# Fitting a minibinder to a universal stress protein

How do you satisfy exposed backbone and greasy side chains with the same small protein? That was the problem posed by this site on a universal stress protein from Rhodobacterales. A strand edge offered hydrogen bonds, which demand precise alignment, while a nearby helix and the N-terminal tail offered nonpolar surface, which demands a matching shape.

Here was the target: MLTYKKILVPIDLHEGADCATLIDTAVSLARFCGAALAFMNAVDIDLDSPMLQSYDSVRNDFVKSARGLLRDVVDRHMPDDMSAEFLVLNGRSYSKVLEAAREVEADLIIVMAHKPGMKEFLLGMTAARVVRHAECSVLVVRD

And here was the starting minibinder: MRWEVDITGPNGRQSIWFYPKNPEETLLPIFDPDGKVQVAILLKPDGSLRIVVISDDLEITVRR

Computed backbone of the complex, before any changes:
Amino acid sequence: MLTYKKILVPIDLHEGADCATLIDTAVSLARFCGAALAFMNAVDIDLDSPMLQSYDSVRNDFVKSARGLLRDVVDRHMPDDMSAEFLVLNGRSYSKVLEAAREVEADLIIVMAHKPGMKEFLLGMTAARVVRHAECSVLVVRD
Amino acid sequence: MRWEVDITGPNGRQSIWFYPKNPEETLLPIFDPDGKVQVAILLKPDGSLRIVVISDDLEITVRR
């Protein structure tokens, strides 16, 4: 009987996002399985625009800031005795979730069913696309 | 292929959707708010489930 080895958890960093349930689920599961955790965020802005391409330091600052915010959000809920990888990728959310899952060799992706403020019965576009295209198991957390 | 699992108990209600892609028998625990295992889901290689109930006073609905 196998348990999961590497869990990828995309985190919504938009204002008003509540990630407590998602992170708590991932932490409890990783502890039970002895799995490695990777948290990720996709920055969906045109960092390759001609204007931003002329300013490499500005582009790098956006990514660094997103990584810092990602770590801060996760650390509020992460036990002191656990660690995780933190990844920030630039591009469309669902596409970068799938890319990150391959990169870290995740055997489980844990996502929220919907964005904050959406009705709970709707499956958000990111989650819907991830479940359709993922090459590993996907756990969708509702609520 | 999706499994919908709803669990209702003294600590409230949980709902998950699970999309397995594991070729081997796999254990997926479900936790209460205190981090204790309430239910263990055994995913079999043929895509079927067995559910082991650990906590008392749970109502569990499973749909495919």

The binder's second strand paired with target V138, V140 and R142, and its third strand ran past the target's tail toward L29 and F32 on the helix. Each mutant was made from the best design so far, the incumbent, and compared with it. All structures and outcomes came from computation, with nothing measured at the bench.

## Y19R + E24K

The predicted outcome of Y19R + E24K was a loss of binding. Binder Y19 had rested against target V131 and V140 and paired with the V138 backbone. Arginine gave that up for hydrogen bonds to target V131 and S137, while binder position 24 still touched target L2. Losing the aromatic ring was the likelier cost, though neither substitution was tested alone.

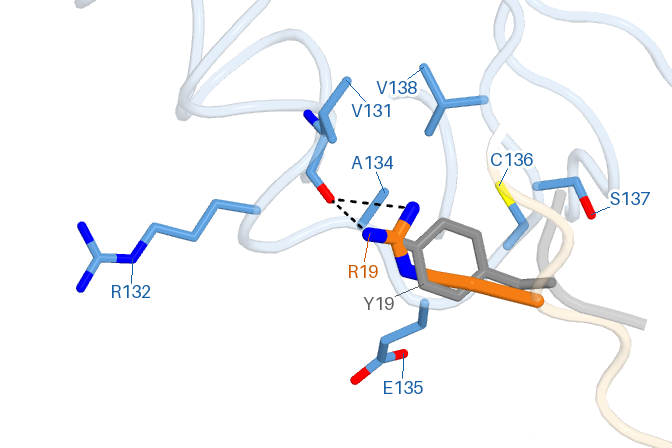
Y19R near target V131, S137 and V138, with the old binder laid onto the new pose, the old side chain gray, the new one orange and target residues blue. Dashes in these pictures mark polar contacts in a single prediction; the text follows the consensus of the predictions, so the two can differ.

## S15E + P33K

With S15E + P33K, predicted binding improved, and this mutant became the incumbent. Binder position 15 kept its backbone pairing with target R142 but lost serine's other contacts there, and loop position 33 stayed off the target. Binder L28 picked up target Y4. Glutamate near arginine might have been attractive, but no salt bridge appeared, so the cause remained uncertain.

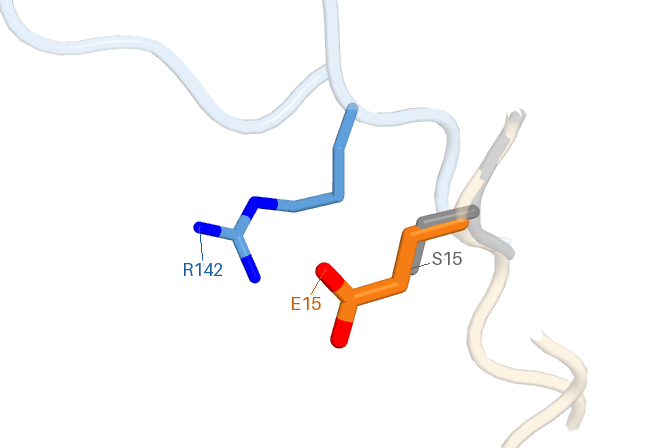
S15E beside target R142.

## E15A + E24Q

Upon E15A + E24Q, the complex was predicted to form about as readily, so the incumbent stayed. Binder A15 kept the backbone bond to target R142 and nestled against it, while binder position 24 moved from target L2 to M1. Unless their effects cancelled, neither glutamate seemed essential.

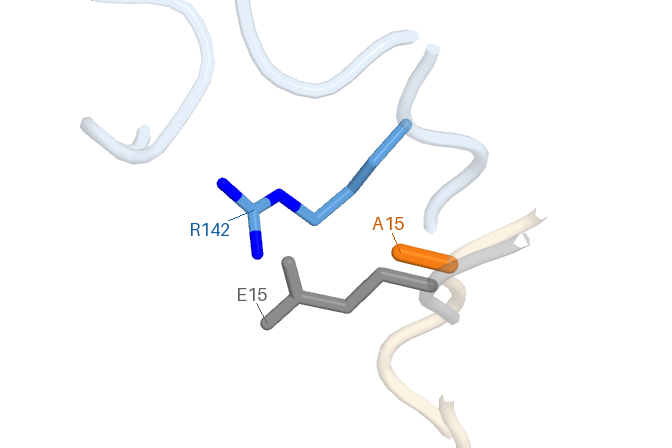
E15A beside target R142.

## E4R

The computed outcome of E4R was a gain in binding, and the substitution was carried forward. Neither residue at this first-strand position made steady contact with the target. Elsewhere, binder E15 gained contact with target F121, while binder R13 came near target R142, a meeting of like charges. The effect was presumably indirect, and the contacts did not explain it.

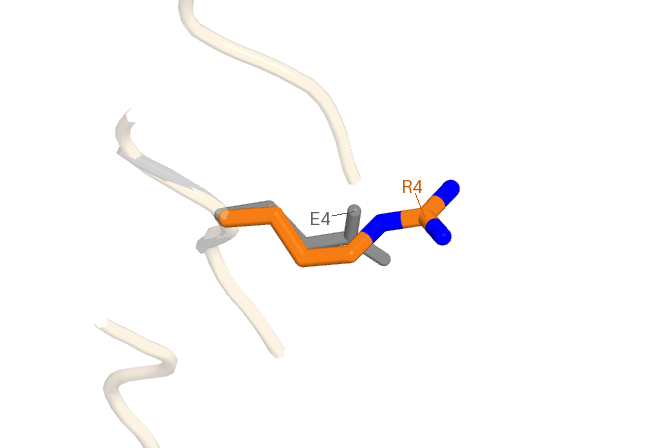
E4R, with no target residue near enough to be drawn.

## P20S + P29A

With P20S + P29A, predicted binding weakened sharply, and the mutant could not be placed reliably. Binder P20 had only grazed target S137, whereas P29 had sat against target L29 and F32. Proline supplies both nonpolar surface and backbone restraint, and either could have been missed.

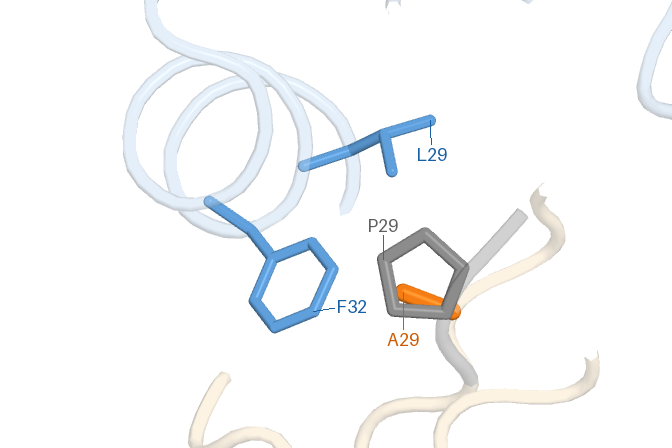
P29A with target L29 and F32.

## E15S + L28F

Upon E15S + L28F, the complex was expected to form far less readily, and its arrangement was uncertain. In the incumbent, binder E15 touched target F121 and formed a salt bridge with R142, while binder L28 fitted among target Y4, L29 and L139. Serine had served at position 15 in the starting design, so suspicion fell on the bulky phenylalanine.

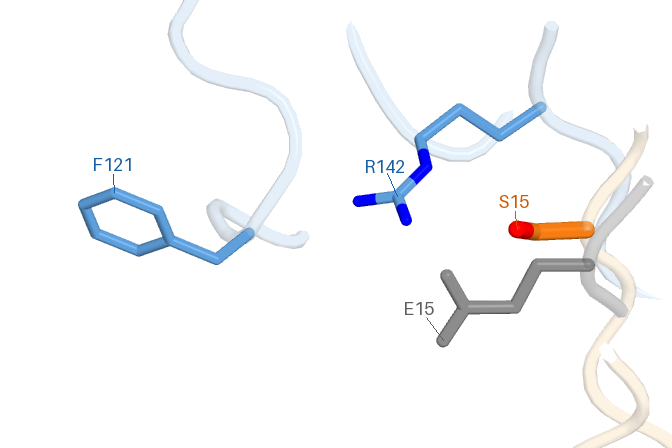
E15S with target F121 and R142.

## W17Y + P29I

The modelled outcome of W17Y + P29I was a large loss of binding, with no dependable placement. Binder W17 had spanned target F121, L123 and V140, and binder P29 had met the helix. Tyrosine offers less surface, and isoleucine adds a branch where a compact ring had been. Either could have spoiled the fit.

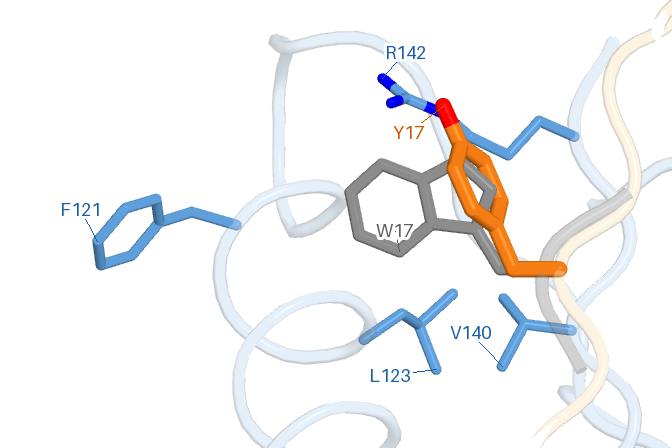
W17Y with target F121, L123, V140 and R142.

## E24Y + V37G

With E24Y + V37G, computed binding weakened greatly. Both binder loop positions let go, 24 of target L2 and 37 of target F32, while binder E15 and W17 shifted from target F121 toward R142. Glycine has no side chain to cover an aromatic ring, which suggested one cause, although the tyrosine may have contributed.

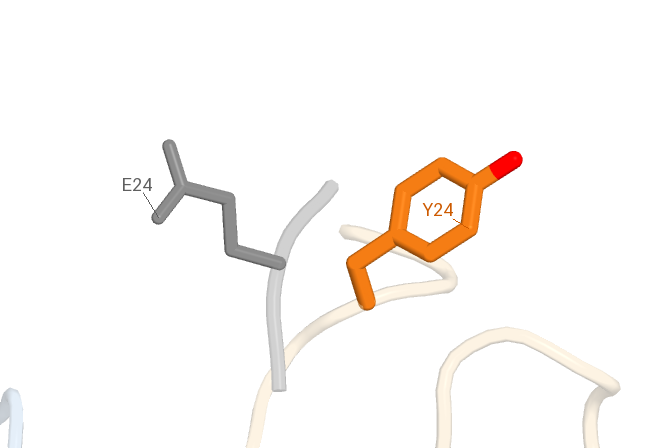
E24Y, with the old binder laid onto the new pose and no target residue close enough to show.

## E15Q + L27A

Upon E15Q + L27A, the modelled complex formed less readily. At binder position 15, hydrogen bonds to target R142 replaced the salt bridge. Binder L27 had bridged target M1 and F32 and paired with the L2 backbone, but alanine retained only M1. Since an earlier mutant had lost the charge at 15 without evident harm, the shortened side chain at 27 looked more responsible.

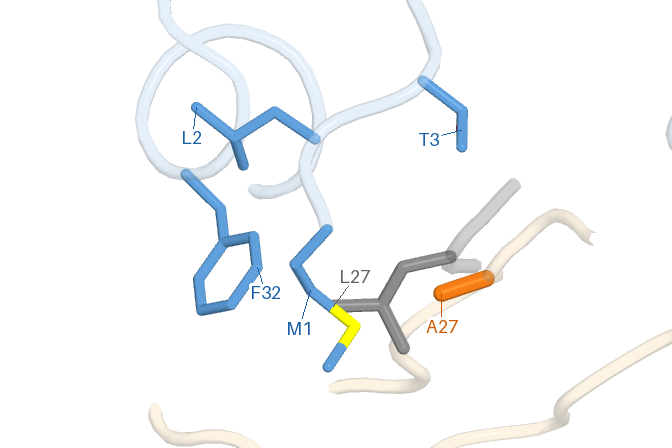
L27A with target M1, L2, T3 and F32.

## F18L + K21R

The predicted outcome of F18L + K21R was a gain in binding, and both substitutions entered the incumbent. Binder L18 kept target L139 but gave up phenylalanine's contacts with S137 and V138. Binder R21 reproduced lysine's contacts along target A134 to S137. Binder R13 also moved away from target R142, possibly easing repulsion, but the contacts gave neither substitution clear credit.

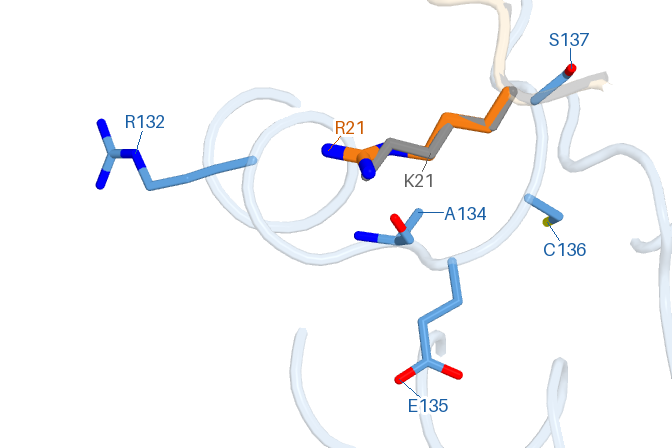
K21R with target R132 and A134 through S137.

## V37A + L42M

With V37A + L42M, predicted binding fell steeply, and no trustworthy complex emerged. Binder V37 had leaned on target F32, and binder L42, in the fourth strand, on target M1. Both replacements were nonpolar, which suggested that size and shape mattered at one or both positions.

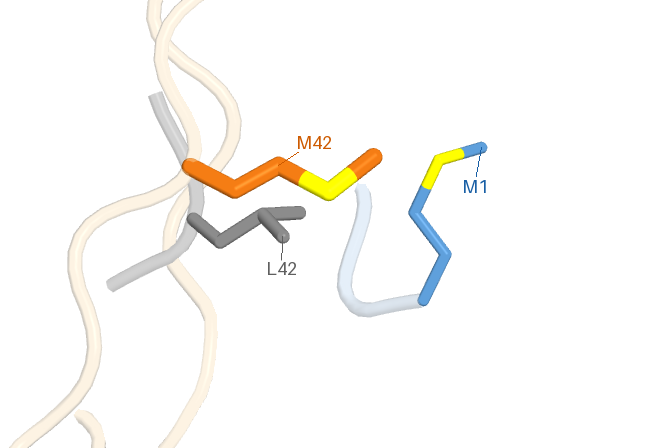
L42M beside target M1.

## E24D + P29S

Upon E24D + P29S, the complex was predicted to form much less readily, and its geometry was unresolved. Binder E24 had touched target L2, and binder P29 the helix at L29 and F32. Alanine, isoleucine and now serine at 29 had all accompanied large losses. That implicated the proline, although a second substitution was present each time.

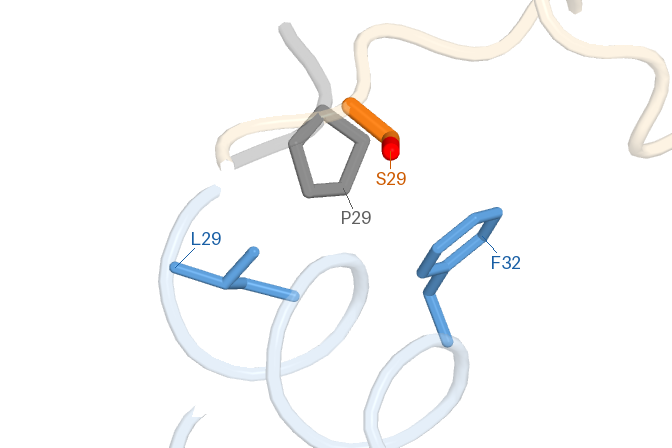
P29S with target L29 and F32, the mutant laid onto the earlier design's pose.

## L27P

The computed outcome of L27P was a severe loss of binding, leaving the binder without a credible position. Leucine had touched target M1 and F32 and hydrogen-bonded through its backbone to target L2. Proline lacks an amide hydrogen and fits poorly in strands, so it probably disturbed both pairing and packing.

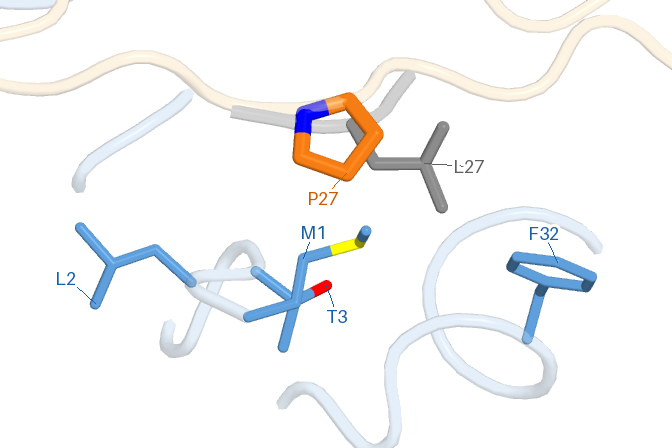
L27P with target M1, L2, T3 and F32.

## E24R + L27I

With E24R + L27I, modelled binding weakened. Yet binder R24 still touched target L2, and I27 kept all of leucine's partners. The differences lay elsewhere: binder N22 lost its hydrogen bond to target S137, and target L139 passed from binder L18 to L28. Either the charge reversal or the altered branching might have nudged the interface.

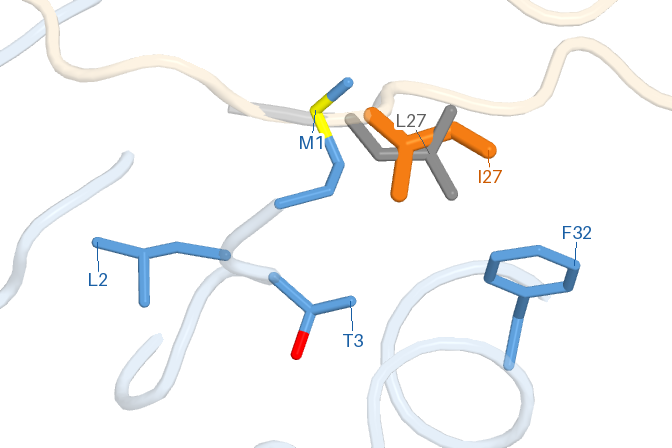
L27I with target M1, L2, T3 and F32.

## P20A + L27Q

Upon P20A + L27Q, the computed complex formed far less readily. Binder A20 brushed target S137 as proline had, and Q27 preserved the contacts with target M1, L2 and F32, so lost contacts were no explanation. A polar amide between greasy neighbours, or a looser loop at 20, could have been the cost.

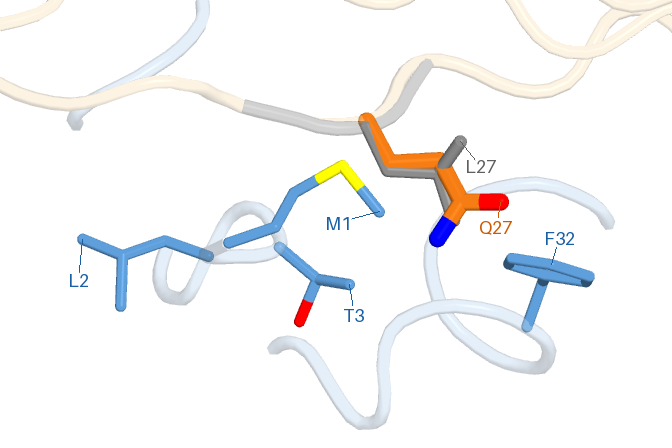
L27Q with target M1, L2, T3 and F32.

## L27M + L43F

The predicted outcome of L27M + L43F was a large loss of binding. Binder M27 held on to target F32 but lost M1 and the backbone bond to L2. Binder position 43 lost its faint touch on target Y4, and binder T26 and L28 released target T3 and Y4, respectively. The grip on the tail seemed to have loosened, through either substitution or both.

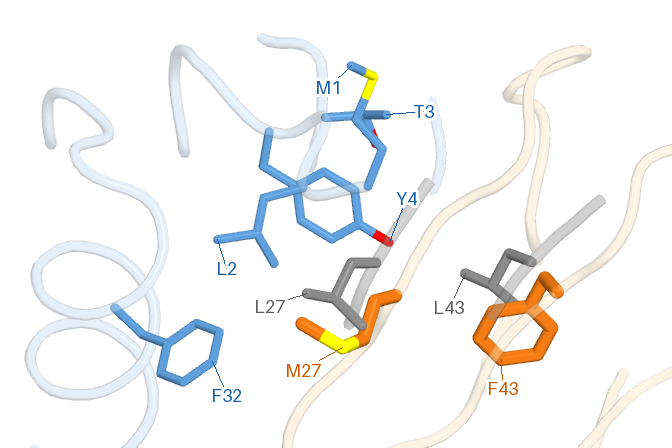
L27M + L43F with target M1 through Y4 and F32.

## F31W

With F31W, predicted binding weakened drastically, and the mutant had no reliable docking position. Binder F31 had lain against target S28, L29 and F32. Tryptophan is also aromatic, so its larger ring system probably did not suit this patch of helix.

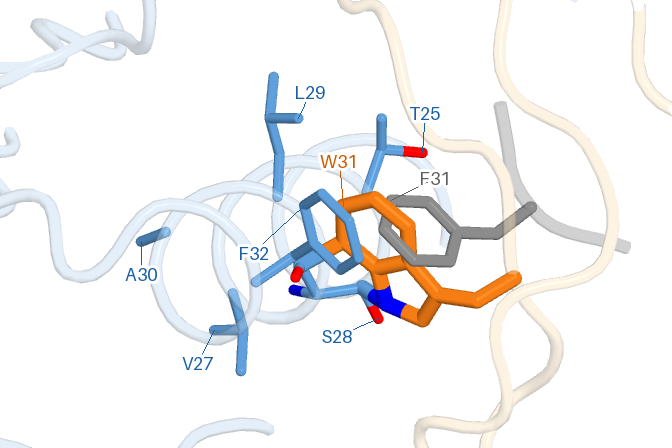
F31W with target residues including S28, L29 and F32.

## What this target wanted

The best design carried E4R + S15E + F18L + K21R + P33K. It was predicted to bind far better than the starting design, and its interface was modelled with confidence.

Its sequence was: MRWRVDITGPNGRQEIWLYPRNPEETLLPIFDKDGKVQVAILLKPDGSLRIVVISDDLEITVRR

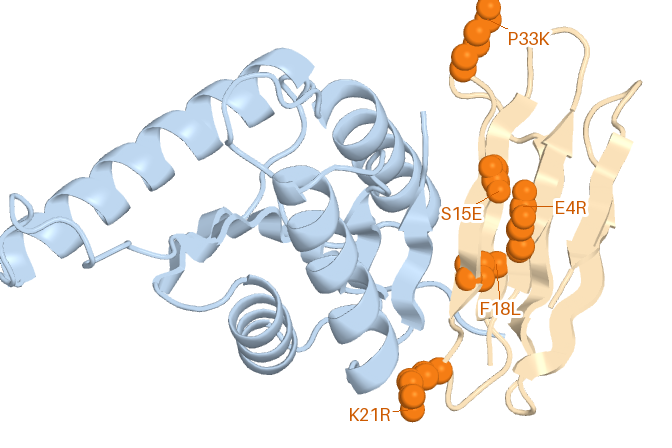
The final complex, with the target pale blue, the binder pale orange and side chains that differ from the start as orange spheres.

The predictions favored a binder that paired with the target's strand edge and covered it, with aromatic W17 and Y19 over target V140 and V131, and aliphatic I16 and L18 on target L139. Polar binder residues flanked this stretch: E15 met target R142, though its charge seemed dispensable, and R21 and N22 bonded around target S137.

At the helix and tail, the predictions favored keeping the binder's original nonpolar shapes: L27 between target M1 and F32 with its backbone paired to L2, then L28, P29, F31 and V37 against the helix, and L42 on target M1. The clearest things to avoid were proline at 27 and tryptophan at 31, each tested alone. Paired substitutions also cautioned against replacing binder W17, Y19 or P29, enlarging L28, shrinking V37, or otherwise altering L27. Every predicted gain left the binder residues facing the helix unchanged.